User: The target is a RusA family crossover junction endodeoxyribonuclease from Staphylococcus aureus.

Target sequence: VQTYMPTSYTKHKAYIQGQMPKLNLERALKIELDFYFPLLKSWSKKKKIEMVGQYKVTKPDIDNLIKTVLDTCNGHVWKDDNQITEITSSKRYGIEPKIIIRIEEI

Starting minibinder: QKLNLLPLLKAGITVIFEKKVSKTIRAYLTVSRIGNLYQLIYRIVDVEKDEELFRVSNFYKEEELAEKHAIYMNMMRELNQ

This is the structural model for those sequences.
Amino acid sequence: VQTYMPTSYTKHKAYIQGQMPKLNLERALKIELDFYFPLLKSWSKKKKIEMVGQYKVTKPDIDNLIKTVLDTCNGHVWKDDNQITEITSSKRYGIEPKIIIRIEEI
Amino acid sequence: QKLNLLPLLKAGITVIFEKKVSKTIRAYLTVSRIGNLYQLIYRIVDVEKDEELFRVSNFYKEEELAEKHAIYMNMMRELNQ
Repeated sequence: VQTYMPTSYTKHKAYIQGQMPKLNLERALKIELDFYFPLLKSWSKKKKIEMVGQYKVTKPDIDNLIKTVLDTCNGHVWKDDNQITEITSSKRYGIEPKIIIRIEEI
Repeated sequence: QKLNLLPLLKAGITVIFEKKVSKTIRAYLTVSRIGNLYQLIYRIVDVEKDEELFRVSNFYKEEELAEKHAIYMNMMRELNQ
């Protein structure tokens, strides 16, 4: 199913673009990669509540996770990984397994 | 290198792309697997006003995913142009 892009989207796009610098393939990027893993089934309900948002200190290794995301994004999300000048990353527990890839042009 | 979200999505991992468009504006593209379909949700948010300025959500088949993801990423990339 294809979604029609109404006039309101065009107006919002123009408004947003008036407030921001243009995206440039040559610009430096700051990225943040936040990894969220499911709570353990063996944990009590109380323990699960306590662990949401806390750091995961077991496998997989965070360097492997970062490489996976960079390999996925290179040449598609950004032109080249060499544009990346700053990386921050975290590995935590969350209610839903997810990866958040935060991109800022600097 | 190739864009390959499928292994992550098939493992049940939701992938969220956030672009800081300005101090107050964020664009989000959320990609997740729901059953045998893939849901893409594209949002633009004013984080100062806590207001959603735009939202669209669609479900796609696996064979459509690469093309549709690229379309939304291009929309996100062009917000600054």

All structures and binding effects here are computed estimates, with no experimental test behind them.

The first trial is L5->Y, in the binder's first helix, where leucine rests against target T72. Is it an upgrade over the starting design for binding?

Expert: No, it's predicted to be a large downgrade. The variant has no reliable placement on the target, perhaps because tyrosine is too bulky for the space beside T72. The starting design remains the template for further mutations.

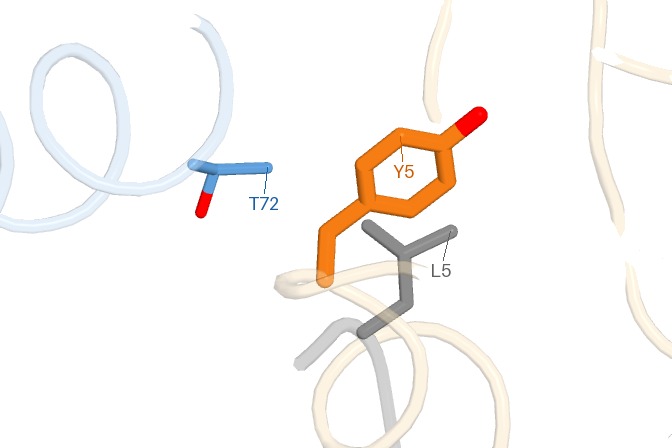
L5->Y beside target T72, with the old side chain in gray, the new one in orange and the target in blue. Only one of the repeated predictions is pictured each time, with dashes for its possible hydrogen bonds; the text counts only contacts that most of the models share.

User: Binder loop residues S22 and K49 make no lasting target contact, while I44 in the third strand grazes target Y9. Is the interaction likely to be reinforced by S22->K/I44->V/K49->Y?

Expert: No, it's expected to be severely undermined, so the template stays. No convincing complex emerges. The sparse original contacts don't explain this, and no single mutation can be blamed.

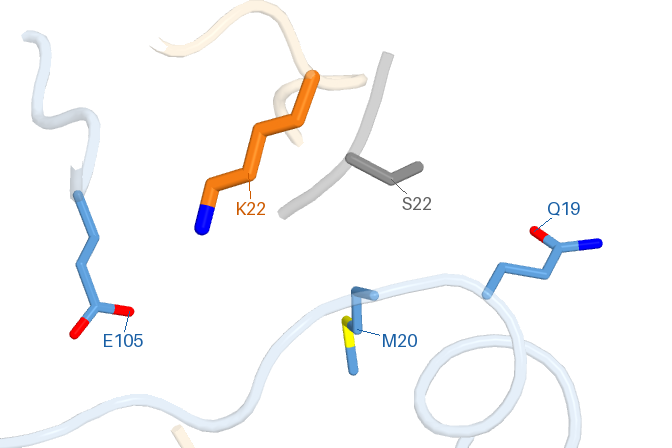
S22->K overlaid on the template's pose, with target Q19, M20 and E105.

User: M73, in the binder's second helix, lies against target V77. Would the M73->I variant bind better or worse than the template?

Expert: Better, by prediction, and it becomes the template. The binder shifts, I73 keeps the contact with V77, and binder R77 gains a hydrogen bond to that valine's backbone. A shorter, branched hydrophobic side chain may seat the helix more snugly than flexible methionine.

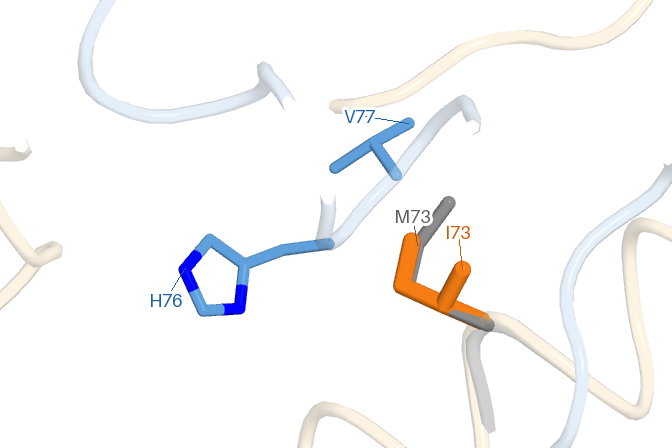
M73->I near target H76 and V77, with the old binder overlaid on the new pose.

User: Binder loop residue I13 touches target K98 and I99. In the first strand, T14 forms backbone hydrogen bonds with target P97 and I99 and touches K98, while E18 bonds likewise with target I101 and I103 and makes a salt bridge to R102. Predict the outcome of I13->V/T14->E/E18->W on complex formation.

Expert: Complex formation is predicted to be strongly disfavoured, and the mutations are dropped. The binder's position becomes uncertain. Tryptophan cannot supply the negative charge that pairs with R102, which is a plausible cause, though the other mutations may contribute.

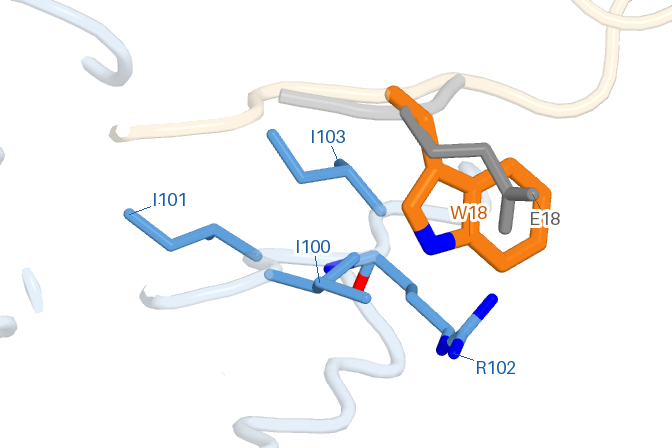
E18->W overlaid on the template's pose, with target I100 through I103.

User: E67, in the binder's second helix, has no consistent contact with the target. Is binding worse or better with E67->L?

Expert: Worse in the model, so E67 stays. The binder moves, and leucine finds no steady partner either. The contacts leave this loss unexplained.

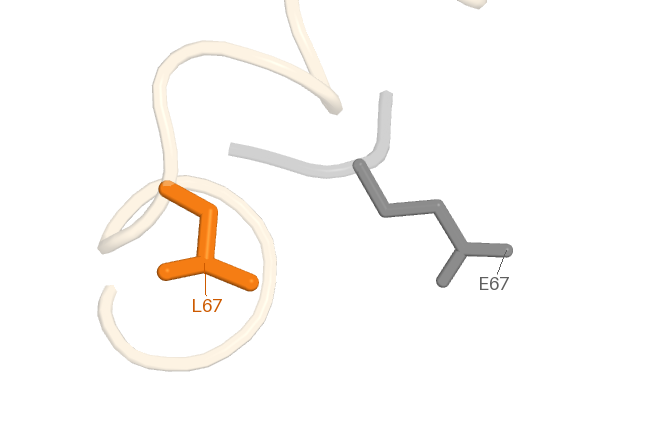
E67->L with the old binder overlaid on the new pose and no target residue near enough to draw.

User: E18->S changes only the binder glutamate that lies along target R102 and pairs with its charge. Is it an upgrade over the template?

Expert: No, it's a steep predicted downgrade, and E18 is kept. No dependable bound arrangement appears. Serine can in principle make the same backbone hydrogen bonds, so the loss probably reflects its short, neutral side chain, which cannot form the salt bridge.

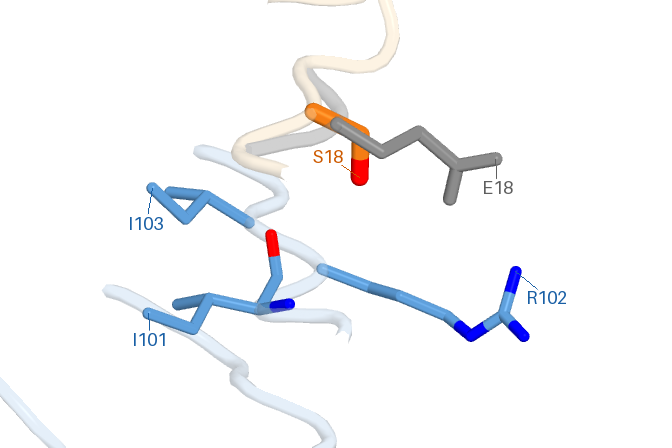
E18->S overlaid on the template's pose, with target I101, R102 and I103.

User: N74, in the binder's second helix, sits against target P21. Is the interaction likely to be reinforced by N74->V?

Expert: No, the prediction has it undermined, and the template keeps N74. Valine makes no lasting contact and the binder shifts. Binder K19 now meets target L25, but both the I73 contact and the R77 hydrogen bond to target V77 disappear. Loosening the helix there probably costs more than the new contact returns.

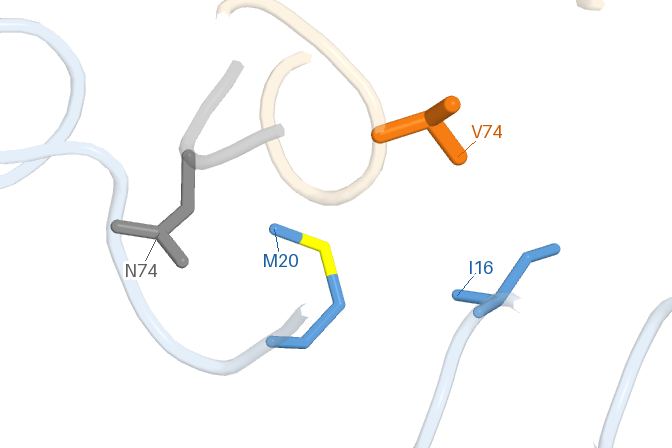
N74->V near target I16 and M20, with the old binder overlaid on the new pose.

User: In the binder's first strand, I16 pairs with the backbone of target I99 and I101 and touches I100. Binder K20 pairs with the backbone of target I103 and forms a salt bridge with E104, while helical E67 has no steady partner. Would I16->W/K20->F/E67->W bind better or worse than the template?

Expert: Far worse, according to the prediction, so none of these is kept. The variant has no well-defined position on the target. Large rings may crowd the paired strands, and phenylalanine removes a charge pair, but these effects can't be separated here.

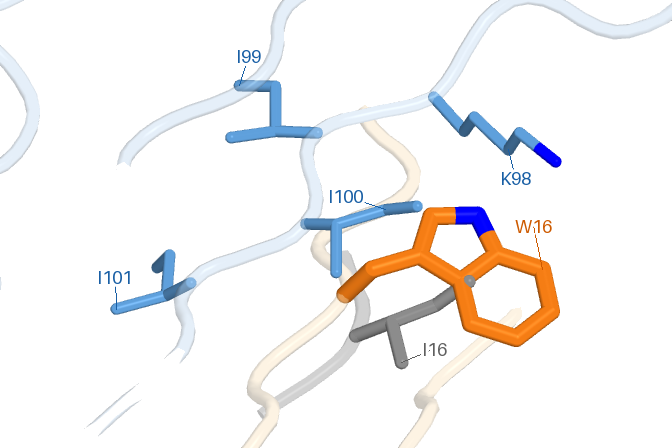
I16->W overlaid on the template's pose, with target K98 through I101.

User: K20->Q alone replaces the binder lysine that lies against target E104 and bridges to it. Predict the outcome for complex formation.

Expert: It is predicted to be heavily disfavoured, so K20 stays. The model yields no trustworthy complex. Glutamine is fairly long and polar but neutral, which suggests that the positive charge facing E104 is what matters.

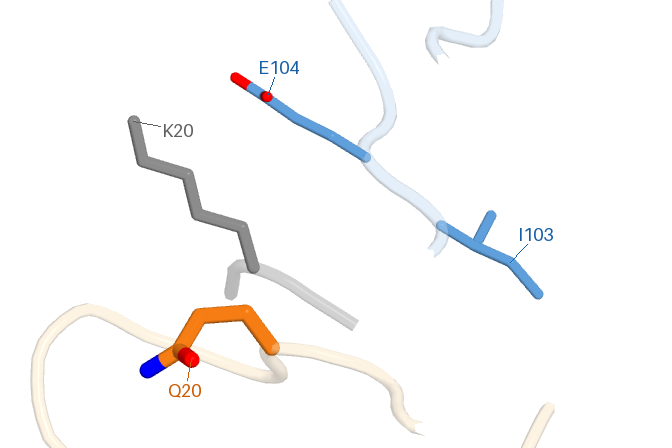
K20->Q with target I103 and E104.

User: H69, in the binder's second helix, only brushes target V77. Is binding worse or better with H69->F?

Expert: Better, as modelled, and the mutation joins the template. The pose adjusts and F69 settles against V77. A nonpolar ring probably suits the valine better than polar histidine does, extending the hydrophobic contact made by binder I73.

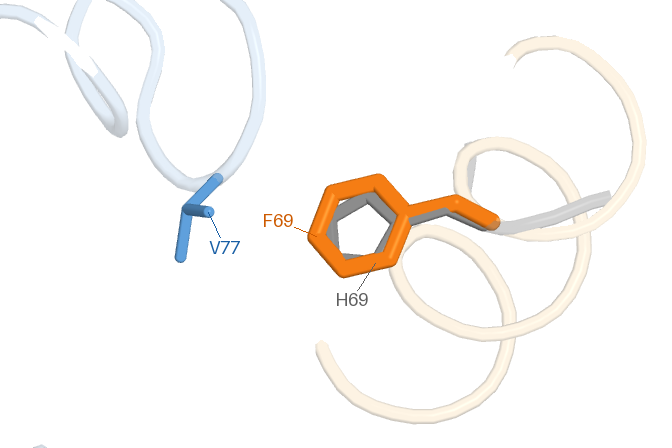
H69->F beside target V77, with the old binder overlaid on the new pose.

User: E18->T puts threonine in the binder's first strand, where glutamate bridges to target R102. Is it an upgrade over the template?

Expert: No, it's computed to be a major downgrade, and E18 remains. The variant finds no reliable binding position. Threonine generally favours strands, yet it fares poorly, as serine does. Every replacement tried here lacks the negative charge, which points to the salt bridge.

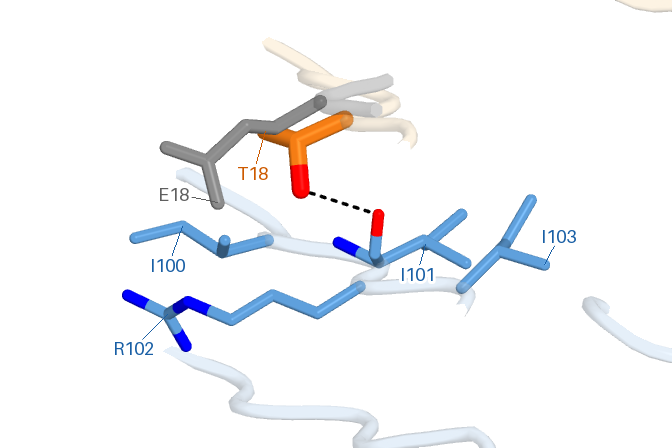
E18->T with target I100 through I103.

User: R55, in the binder's fourth strand, makes glancing contact with target T3. Is the interaction likely to be reinforced by R55->Y?

Expert: No, it's expected to be left about as is, and the template is unchanged. Tyrosine has no persistent target contact, so the original light touch probably contributes little.

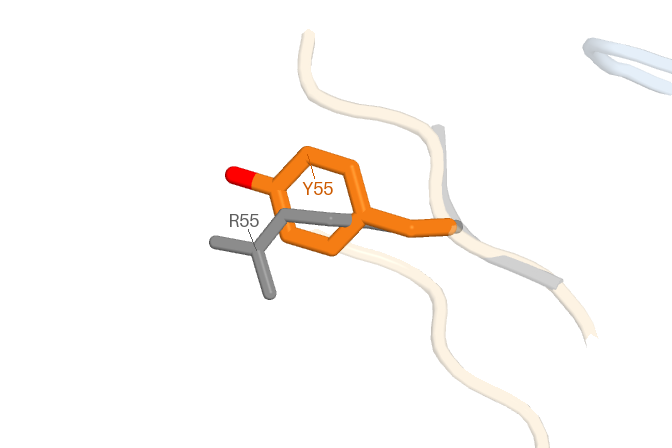
R55->Y with the old binder overlaid on the new pose and no target residue near enough to draw.

User: Y28 and R33, in the binder's second strand, have no stable target contacts. Binder R77, in the second helix, hydrogen bonds to the backbone of target H76 and V77. Would Y28->I/R33->K/R77->F bind better or worse than the template?

Expert: It is predicted to bind better, and all three mutations enter the template. The binder repositions, with F77 nestling against target V77 and I103, while I28 and K33 still lack steady partners. Trading arginine's hydrogen bonds for hydrophobic packing may explain the gain, but no variant isolates that mutation, so the credit belongs to the set.

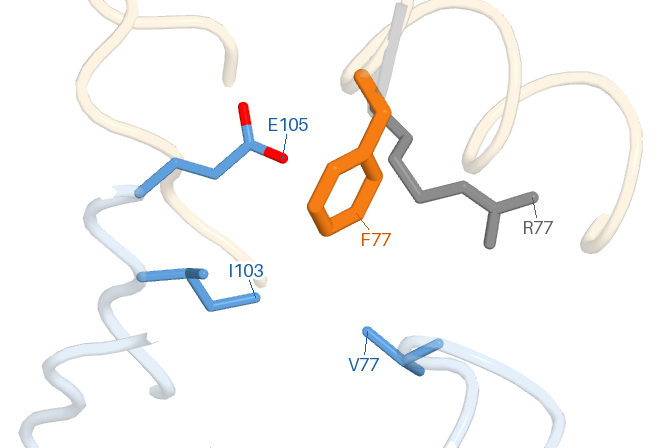
R77->F near target V77, I103 and E105, with the old binder overlaid on the new pose.

User: E78, in the binder's second helix, holds no regular target contact in this template. Predict the outcome of E78->D on complex formation.

Expert: It is predicted to leave complex formation essentially unaffected, so E78 stays. Aspartate keeps the charge and likewise has no steady partner. The pose shifts and binder N4 gains a hydrogen bond to the backbone of target D71, apparently without net benefit.

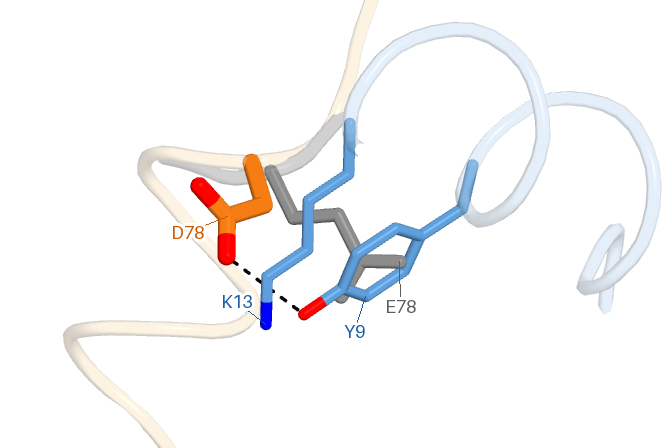
E78->D near target Y9 and K13, with the old binder overlaid on the new pose.

User: N58, in the binder's fourth strand, just reaches target Q2. Is binding worse or better with N58->I?

Expert: Neither; predicted binding is about unchanged, and N58 is retained. Isoleucine makes no lasting contact. As the binder moves, its Y42 and F54 meet target Y9, with Y42 also forming a hydrogen bond, while binder K2 loses its backbone hydrogen bond to target H76. These changes may offset each other.

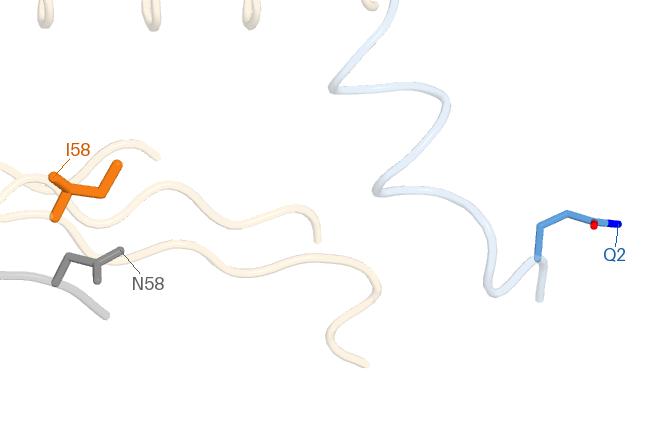
N58->I with target Q2.

User: L3, in a loop near the binder's N terminus, lightly touches target H76. Is L3->F an upgrade over the template?

Expert: No, it's a sideways move in the prediction, and L3 stays. Phenylalanine also only skims H76, and in the shifted pose binder M75 loses contact with target Y9. The larger ring seems to find no extra surface to cover.

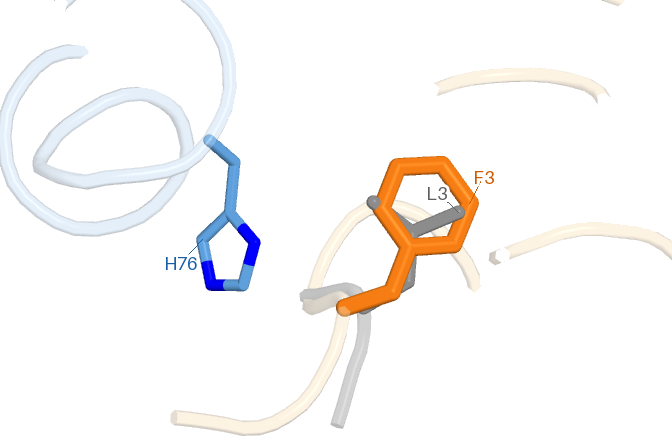
L3->F with target H76.

User: Which design is best overall?

Expert: The template carrying Y28->I/R33->K/H69->F/M73->I/R77->F. It is predicted to bind far better than the starting design, and its interface is modelled with confidence.

Final sequence: QKLNLLPLLKAGITVIFEKKVSKTIRAILTVSKIGNLYQLIYRIVDVEKDEELFRVSNFYKEEELAEKFAIYINMMFELNQ

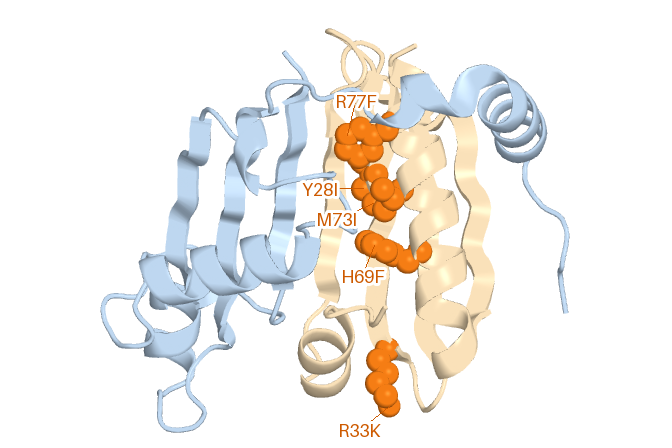
The whole final complex, with the target in pale blue, the binder in pale orange and side chains that differ from the start as orange spheres.

User: What does this target want from a binder?

Expert: The predictions favour a binder strand paired with the target's edge from P97 to I103, through the backbones of binder T14, I16, E18 and K20. That strand needs complementary charges: acidic E18 opposite target R102 and basic K20 opposite target E104. Binder K19 also bridges to target E105, though no trial tests it.

Alongside the strand, they favour hydrophobic side chains around target V77: binder F17, aromatic F69, branched I73 and, as part of a combined change, F77, which also reaches target I103. Binder L8 and I13 cover target I99, L5 meets target T72, and I71 and M75 rest on target Y9.

The predictions argue against neutralising binder position 18 or 20, placing tyrosine at 5, or using the hydrophobic replacements tried at 67 and 74. The swaps at peripheral positions 3, 55, 58 and 78 offer little. Added hydrophobicity looks most useful where it faces the target's V77 patch, with the strand pairing and its salt bridges left intact.